Q: The target is the KH-like domain of the GTPase Der from Moorella thermoacetica.

Target sequence: RRVATGTLNAVVREAVLLTPPPSVKGQEVKIYYATQVKVKPPTFVFFTNRPEGVHFSYQRYLENQLRQAFGFEGTPIRLIFRRGR

Starting nanobody, numbered sequentially along the chain: QVQLVESGGGVVQPGRSLRLSCAASGFTISTYLTGWYRQAPGKQRELVARIYGRVGLPNYADSVKGRFTISRDNSKNTMYLQMNSLKPEDTAVYYCAARSPLSGSLRMEHWGQGTQVTVSS

Backbone model:
């Protein structure tokens, strides 16, 4: 299943506002936007200022938000974090 | 205390419409993942429709797409399911359900008592 980029980013913005990413070594972690790059399995790239700083627990949080919003229950999904902006 | 109360079920002929209501208390309905599930006799409970977060993003089961519409009235803290073009296979007990967006579980946490919908000629 492919998710429209505008809808994806509305969900990501709400998720980030509800629970911001933890800082790493005193530096703020920002999630700028996401895009879906594959369908099988659904694969989402998140562009961030600190891809190595997105803690595993926060990655699980984002995965759960995507599942709640788009329904991917029982389907493996992949999250990739890349430096951007 | 979180409570969900369904209403609007009944017996109708095929092709007719019903609107179900789910009155919520103890939480703000627009901040939770909320939705409708149904269970026919001898079958597992299944998702019918859900609305995610303040975004209000709906999802529907394939069997009801184009016929059913989920909506909310936030001023009344109430969720609705408009069911058009009803078929005998829509016969089931319909439950509203809710889950906090911060929950670690992917399962619905709160359930209403259910309302019977029967579609028969």
């Amino acid at each position: 299943r492919r998710v429209a980029t505008g809808t994806l980013n509305a969900v990501v913005r709400e998720a980030v506002l509800l629970t911001p990413p933890p800082s790493v070594k005193g530096q703020e972690v920002k999630i700028y936007y996401a895009t879906q790059v594959k369908v099988k399995p659904p694969t989402f790239v998140f562009f961030t200022n600190r891809p190595e700083g997105v803690h595993f627990s926060y990655q699980r949080y984002l995965e759960n938000q995507l599942r709640q919003a788009f329904g991917f229950e029982g389907t493996p999904i992949r999250l990739i974090f890349r430096r951007g902006r | 205390q979180v409570q969900l109360v369904e209403s609007g079920g009944g017996v109708v002929q095929p092709g007719r419409s019903l609107r179900l209501s789910c009155a919520a208390s103890g939480f703000t309905i627009s901040t939770y993942l909320t939705g409708w599930y149904r269970q026919a006799p001898g079958k597992q409970r299944e998702l019918v429709a859900r609305i995610y977060g303040r975004v209000g993003l709906p999802n529907y089961a394939d069997s009801v797409k184009g016929r059913f519409t989920i909506s909310r009235d936030n001023s009344k803290n109430t969720m609705y399911l408009q069911m058009n073009s009803l078929k005998p296979e829509d016969t089931a007990v319909y439950y509203c359900a809710a889950r906090s967006p911060l929950s670690g579980s992917l399962r619905m946490e709160h359930w209403g008592q259910g309302t019977q919908v029967t579609v028969s000629s």

A: Every structure and every effect on binding discussed here is predicted by computation rather than measured.

Q: The first mutation is P to L at position 101, in the binder's CDR3. The proline rests against target L18, and its backbone hydrogen-bonds to target Q65. What happens?

A: This is expected to enhance affinity greatly, and the variant becomes the parent for further mutations. Leucine makes the same contacts, so they alone don't explain the gain. It may fit the hydrophobic L18 better, or free a backbone that proline constrains.

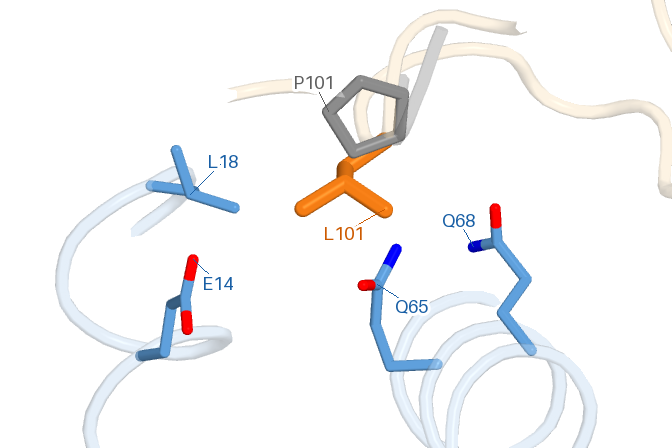
P to L at position 101, with the old side chain gray, the new one orange, and target E14, L18, Q65 and Q68 blue. Dashes in these pictures mark polar contacts in a single prediction; only those that persist from model to model count as bonds in the text.

Q: What about L to V at position 57, in CDR2, where leucine touches target T7, A69 and F70?

A: Valine is expected to enhance affinity and is kept. It trades target A69 for V11. Binder L101 gains a backbone hydrogen bond to target Q68, while binder R50 loses its packing there and binder N59 its bond to target A69. The shorter side chain may let this particular parent settle differently.

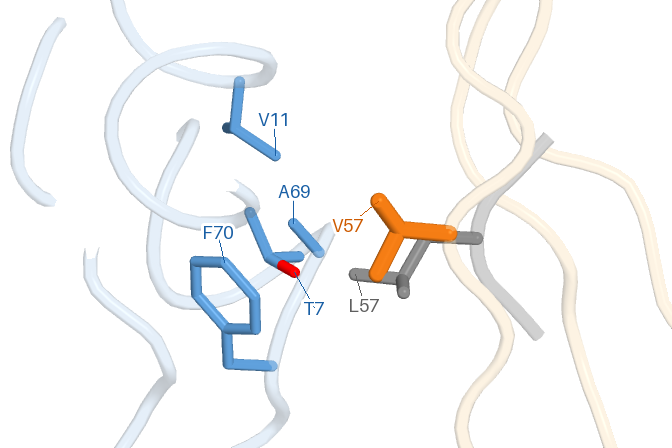
L to V at position 57, with target T7, V11, A69 and F70.

Q: And T to I at position 28, a CDR1 residue with no lasting target contact?

A: Predicted affinity is about the same, so the parent stays. Isoleucine finds no steady partner either, which probably leaves its hydrophobic surface unused.

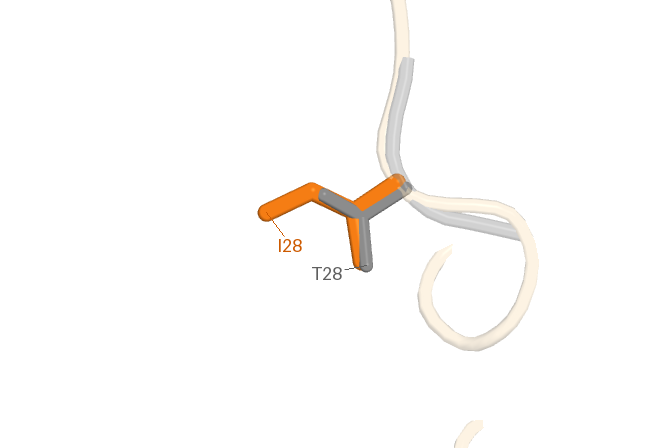
T to I at position 28, with no target residue near enough to draw.

Q: Binder E109, in CDR3, also lacks a steady contact. What does E to Q at position 109 do?

A: It is expected to leave affinity essentially unchanged and is set aside. Glutamine doesn't engage the target, suggesting that the charge here matters little.

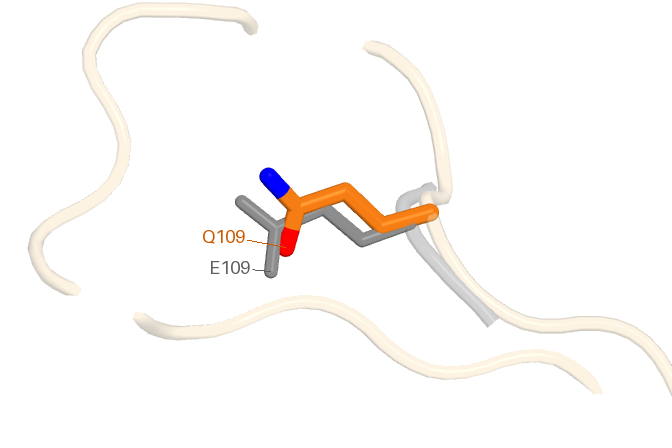
E to Q at position 109, with no target residue near enough to draw.

Q: Next is L to H at position 33, in CDR1, where leucine lies against target Q68.

A: That is expected to reduce affinity, so leucine stays. Histidine only grazes target Q65 and Q68. Binder R50, Y52 and N59 pick up contacts, but binder V55 and V57 lose some packing, and binder L101 loses its bond to target Q65. A flat, polar ring probably fits against Q68 less well, shifting its neighbours.

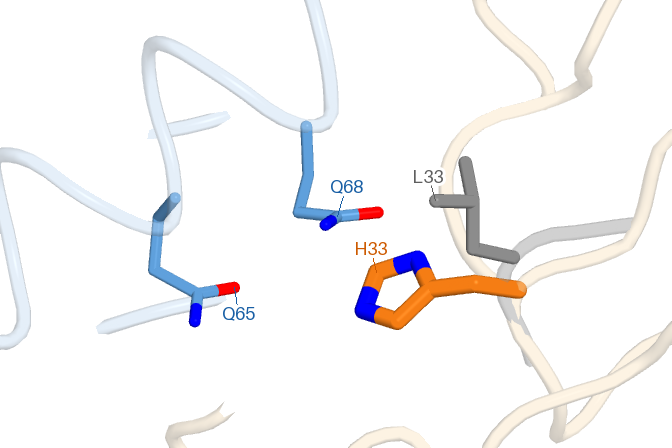
L to H at position 33, with target Q65 and Q68.

Q: How about R to N at position 54, in CDR2? The arginine's backbone hydrogen-bonds to target E14.

A: Little change in affinity is expected, and arginine is retained. Asparagine keeps that bond, while binder R50 and L106 gain packing against target Q68 and N64, respectively. A contact made through the backbone plausibly tolerates either side chain.

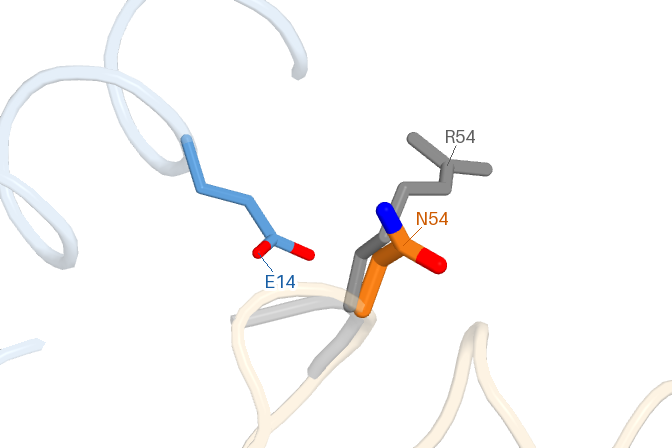
R to N at position 54, with target E14.

Q: One variant combines I to L at position 29, R to S at position 99 and E to Q at position 109. Of these, only R99, in CDR3, has a steady contact, a hydrogen bond to target Q68.

A: Together they are expected to enhance affinity slightly, and all three are carried forward. None of the new residues holds a target contact. Binder L102 now packs against target L18, and the backbones of binder G104 and S105 bond to target N64 and Q68, respectively. Binder R50 loses its bonds to target R67 and Q68, and binder L101 its bond to Q68. CDR3 may be resettling, but no single mutation can take the credit.

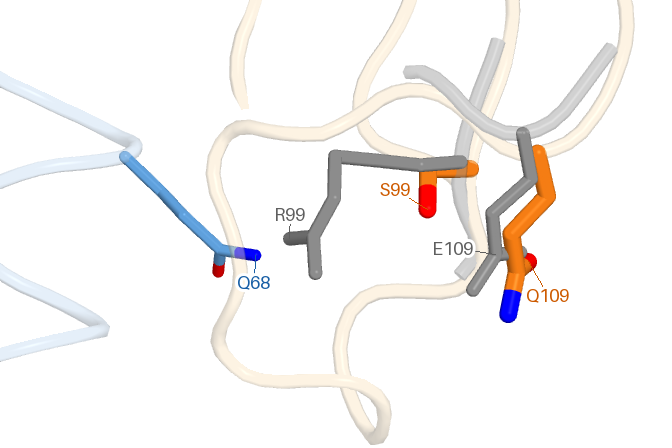
R to S at position 99 and E to Q at position 109, with target Q68.

Q: What of P to Y at position 58, where the CDR2 proline just brushes target A69?

A: Expected affinity hardly moves, and the parent stands. Tyrosine has no stable contact, so its ring apparently adds little, although binder N59 gains contacts with target A69 and F70, and binder L106 with target R67.

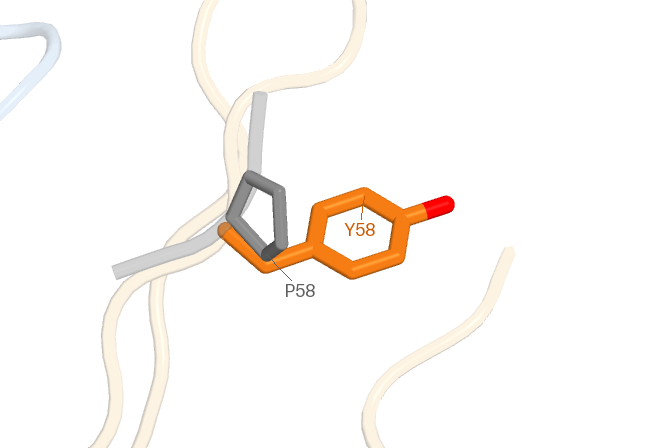
P to Y at position 58, with no target residue near enough to draw.

Q: Then comes V to L at position 57, restoring the original residue. Valine touches target T7, V11 and F70.

A: Affinity is predicted to stay level, so valine remains. Leucine swaps target V11 for A69, binder N59 regains its bond to A69, and binder G104 loses its bond to target N64. Valine's earlier advantage seems to depend on the surrounding sequence.

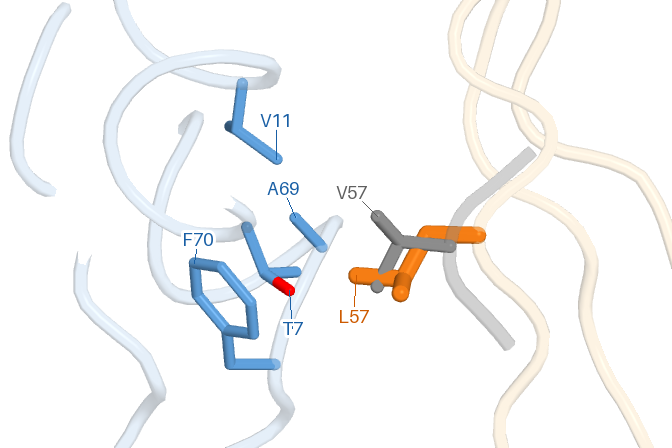
V to L at position 57, with target T7, V11, A69 and F70.

Q: And N to L at position 59? This CDR2 asparagine only skims target R1, A69, F70 and G71.

A: The mutation is expected to enhance affinity, giving a new parent. Leucine packs against target F70, and binder R50 recovers its hydrogen bonds to the backbone of target R67 and Q68. A nonpolar side chain likely suits phenylalanine better than an amide does.

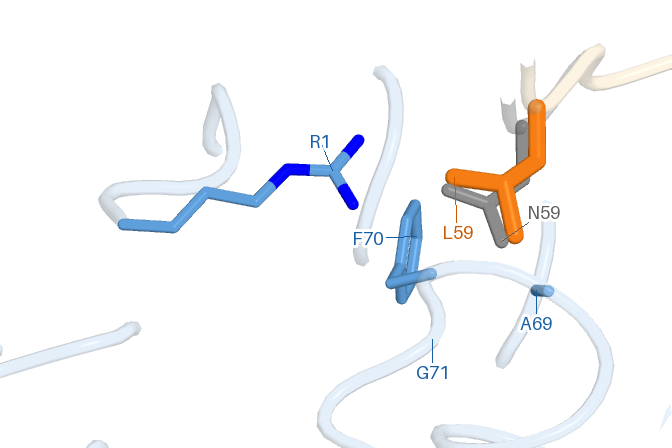
N to L at position 59, with target R1, A69, F70 and G71.

Q: In CDR3, the backbone of binder S105 bonds to target Q68. What follows from S to T at position 105?

A: No real shift in affinity is expected, and serine stays. Threonine preserves the bond, presumably because it needs no particular side chain, though binder V55 loses its packing against target E14.

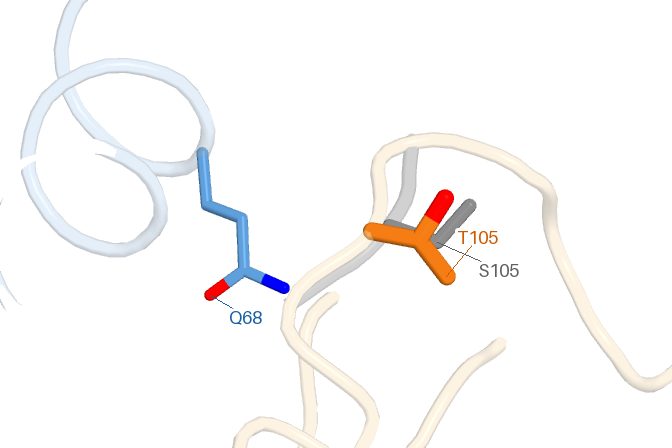
S to T at position 105, with target Q68.

Q: What about R to L at position 50, in CDR2? Arginine hydrogen-bonds to the backbone of target R67 and Q68.

A: This is expected to reduce affinity sharply, and it is dropped. The binder can no longer be placed reliably on the target, so its new contacts are uncertain. Leucine's side chain cannot donate hydrogen bonds to backbone carbonyls, so an anchor may be lost.

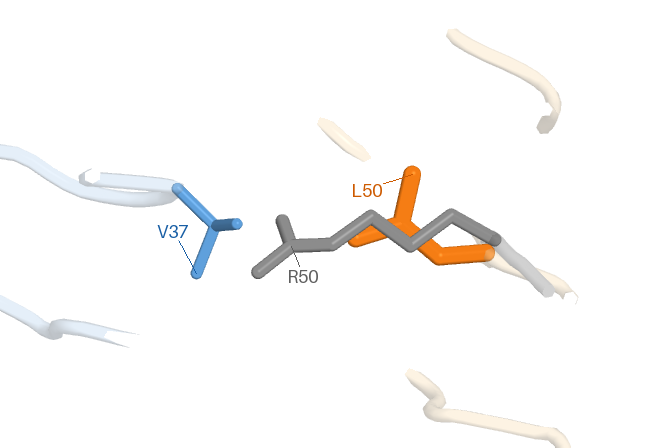
R to L at position 50, with the old binder overlaid on the new pose and target V37 drawn.

Q: Next is L to Y at position 106, a CDR3 leucine that leans on target Q68.

A: Predicted affinity is much the same, and the parent is unchanged. Tyrosine lies against target R67 and E73 instead, perhaps an even exchange.

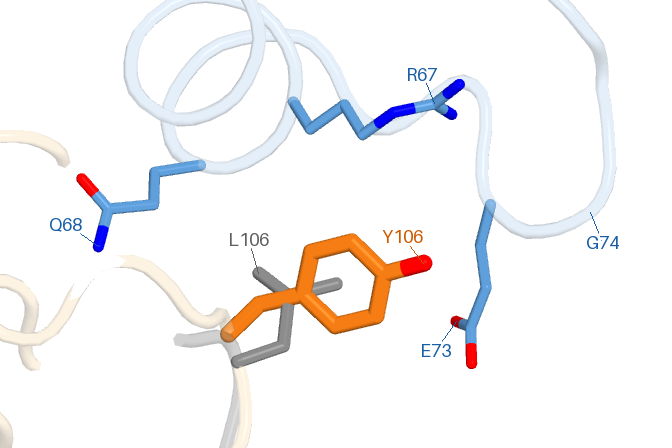
L to Y at position 106, with target R67, Q68, E73 and G74.

Q: How does L to R at position 101 fare? Leucine touches target L18 and bonds through its backbone to target Q65.

A: Arginine is expected to reduce affinity, so leucine is kept. Both contacts survive, and arginine adds packing and a salt bridge with target E14, plus a backbone bond to target Q68. Binder L59 and L106 also gain packing, while binder S105 loses its bond to Q68. The contacts don't readily explain the decline; stripping water from a charged group may cost more than the salt bridge returns.

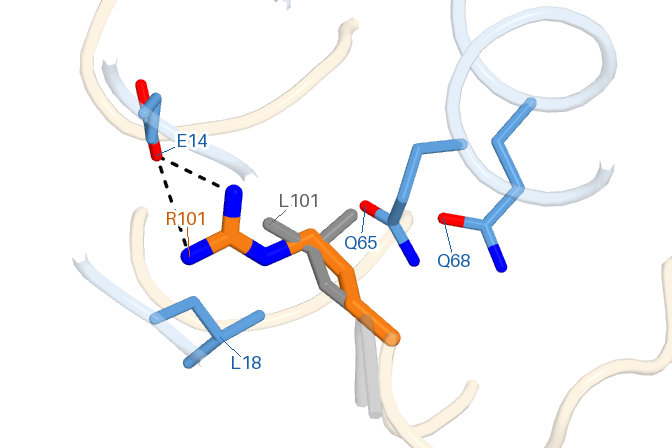
L to R at position 101, with target E14, L18, Q65 and Q68.

Q: Another variant changes CDR3 with L to P at position 101, G to S at position 104 and Q to E at position 109. The leucine contacts target L18 and Q65, the glycine grazes target N64, Q65 and Q68, and the glutamine has no steady partner.

A: The combination is expected to reduce affinity and is not adopted. Proline keeps leucine's contacts and adds a backbone bond to target Q68, serine skims target N64, and glutamate stays unengaged. Binder S103 and L106 gain contacts, binder V55, V57 and S105 lose some, and binder K65 nears the like-charged target R1. A cost from proline would agree with the first variant, but it isn't isolated here.

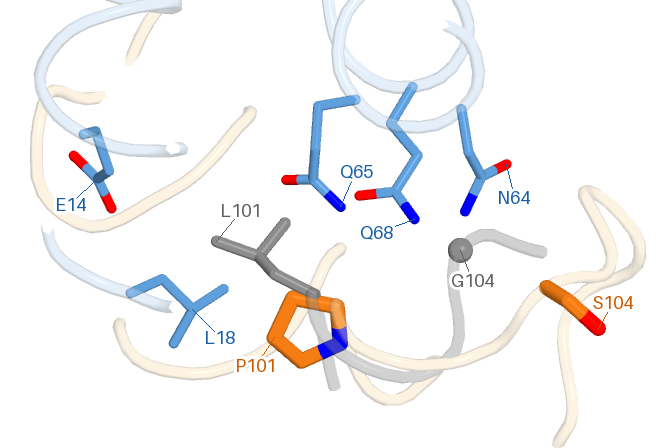
L to P at position 101 and G to S at position 104, with target E14, L18, N64, Q65 and Q68.

Q: Which design comes out best overall?

A: The parent formed by N to L at position 59, which also carries L29, V57, S99, L101 and Q109. Together these mutations are expected to enhance affinity greatly over the start, and the interface is modelled with confidence.

Final sequence: QVQLVESGGGVVQPGRSLRLSCAASGFTLSTYLTGWYRQAPGKQRELVARIYGRVGVPLYADSVKGRFTISRDNSKNTMYLQMNSLKPEDTAVYYCAASSLLSGSLRMQHWGQGTQVTVSS

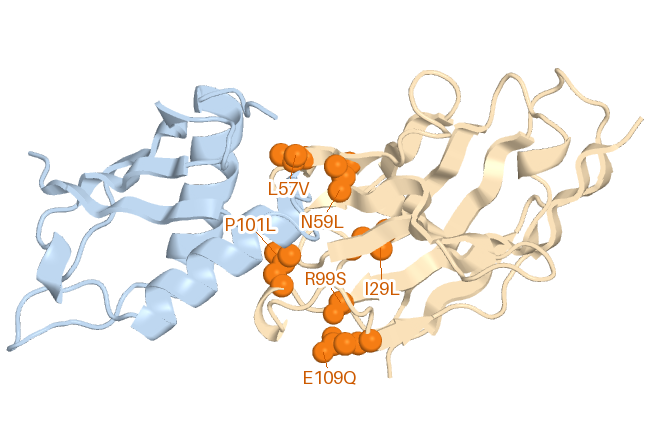
The final complex, with the target pale blue, the binder pale orange and side chains that differ from the start as orange spheres.

Q: So what does this target want from a binder?

A: The predictions favor aliphatic side chains against its helices: binder L101 on target L18, binder L59 on target F70, and binder L33 on target Q68. At binder position 57, valine fits against target T7, V11 and F70, though leucine does about as well in a later parent. They also favor arginine at binder position 50, bonding to the backbone of target R67 and Q68. Binder Y52, V55 and L102 contribute contacts too, but are never varied.

Binder positions 28, 54, 58, 105, 106 and 109 tolerate the substitutions tried, with no clear gain on their own. The predictions argue against leucine at 50, histidine at 33, and proline or arginine at 101, even where arginine offers a salt bridge.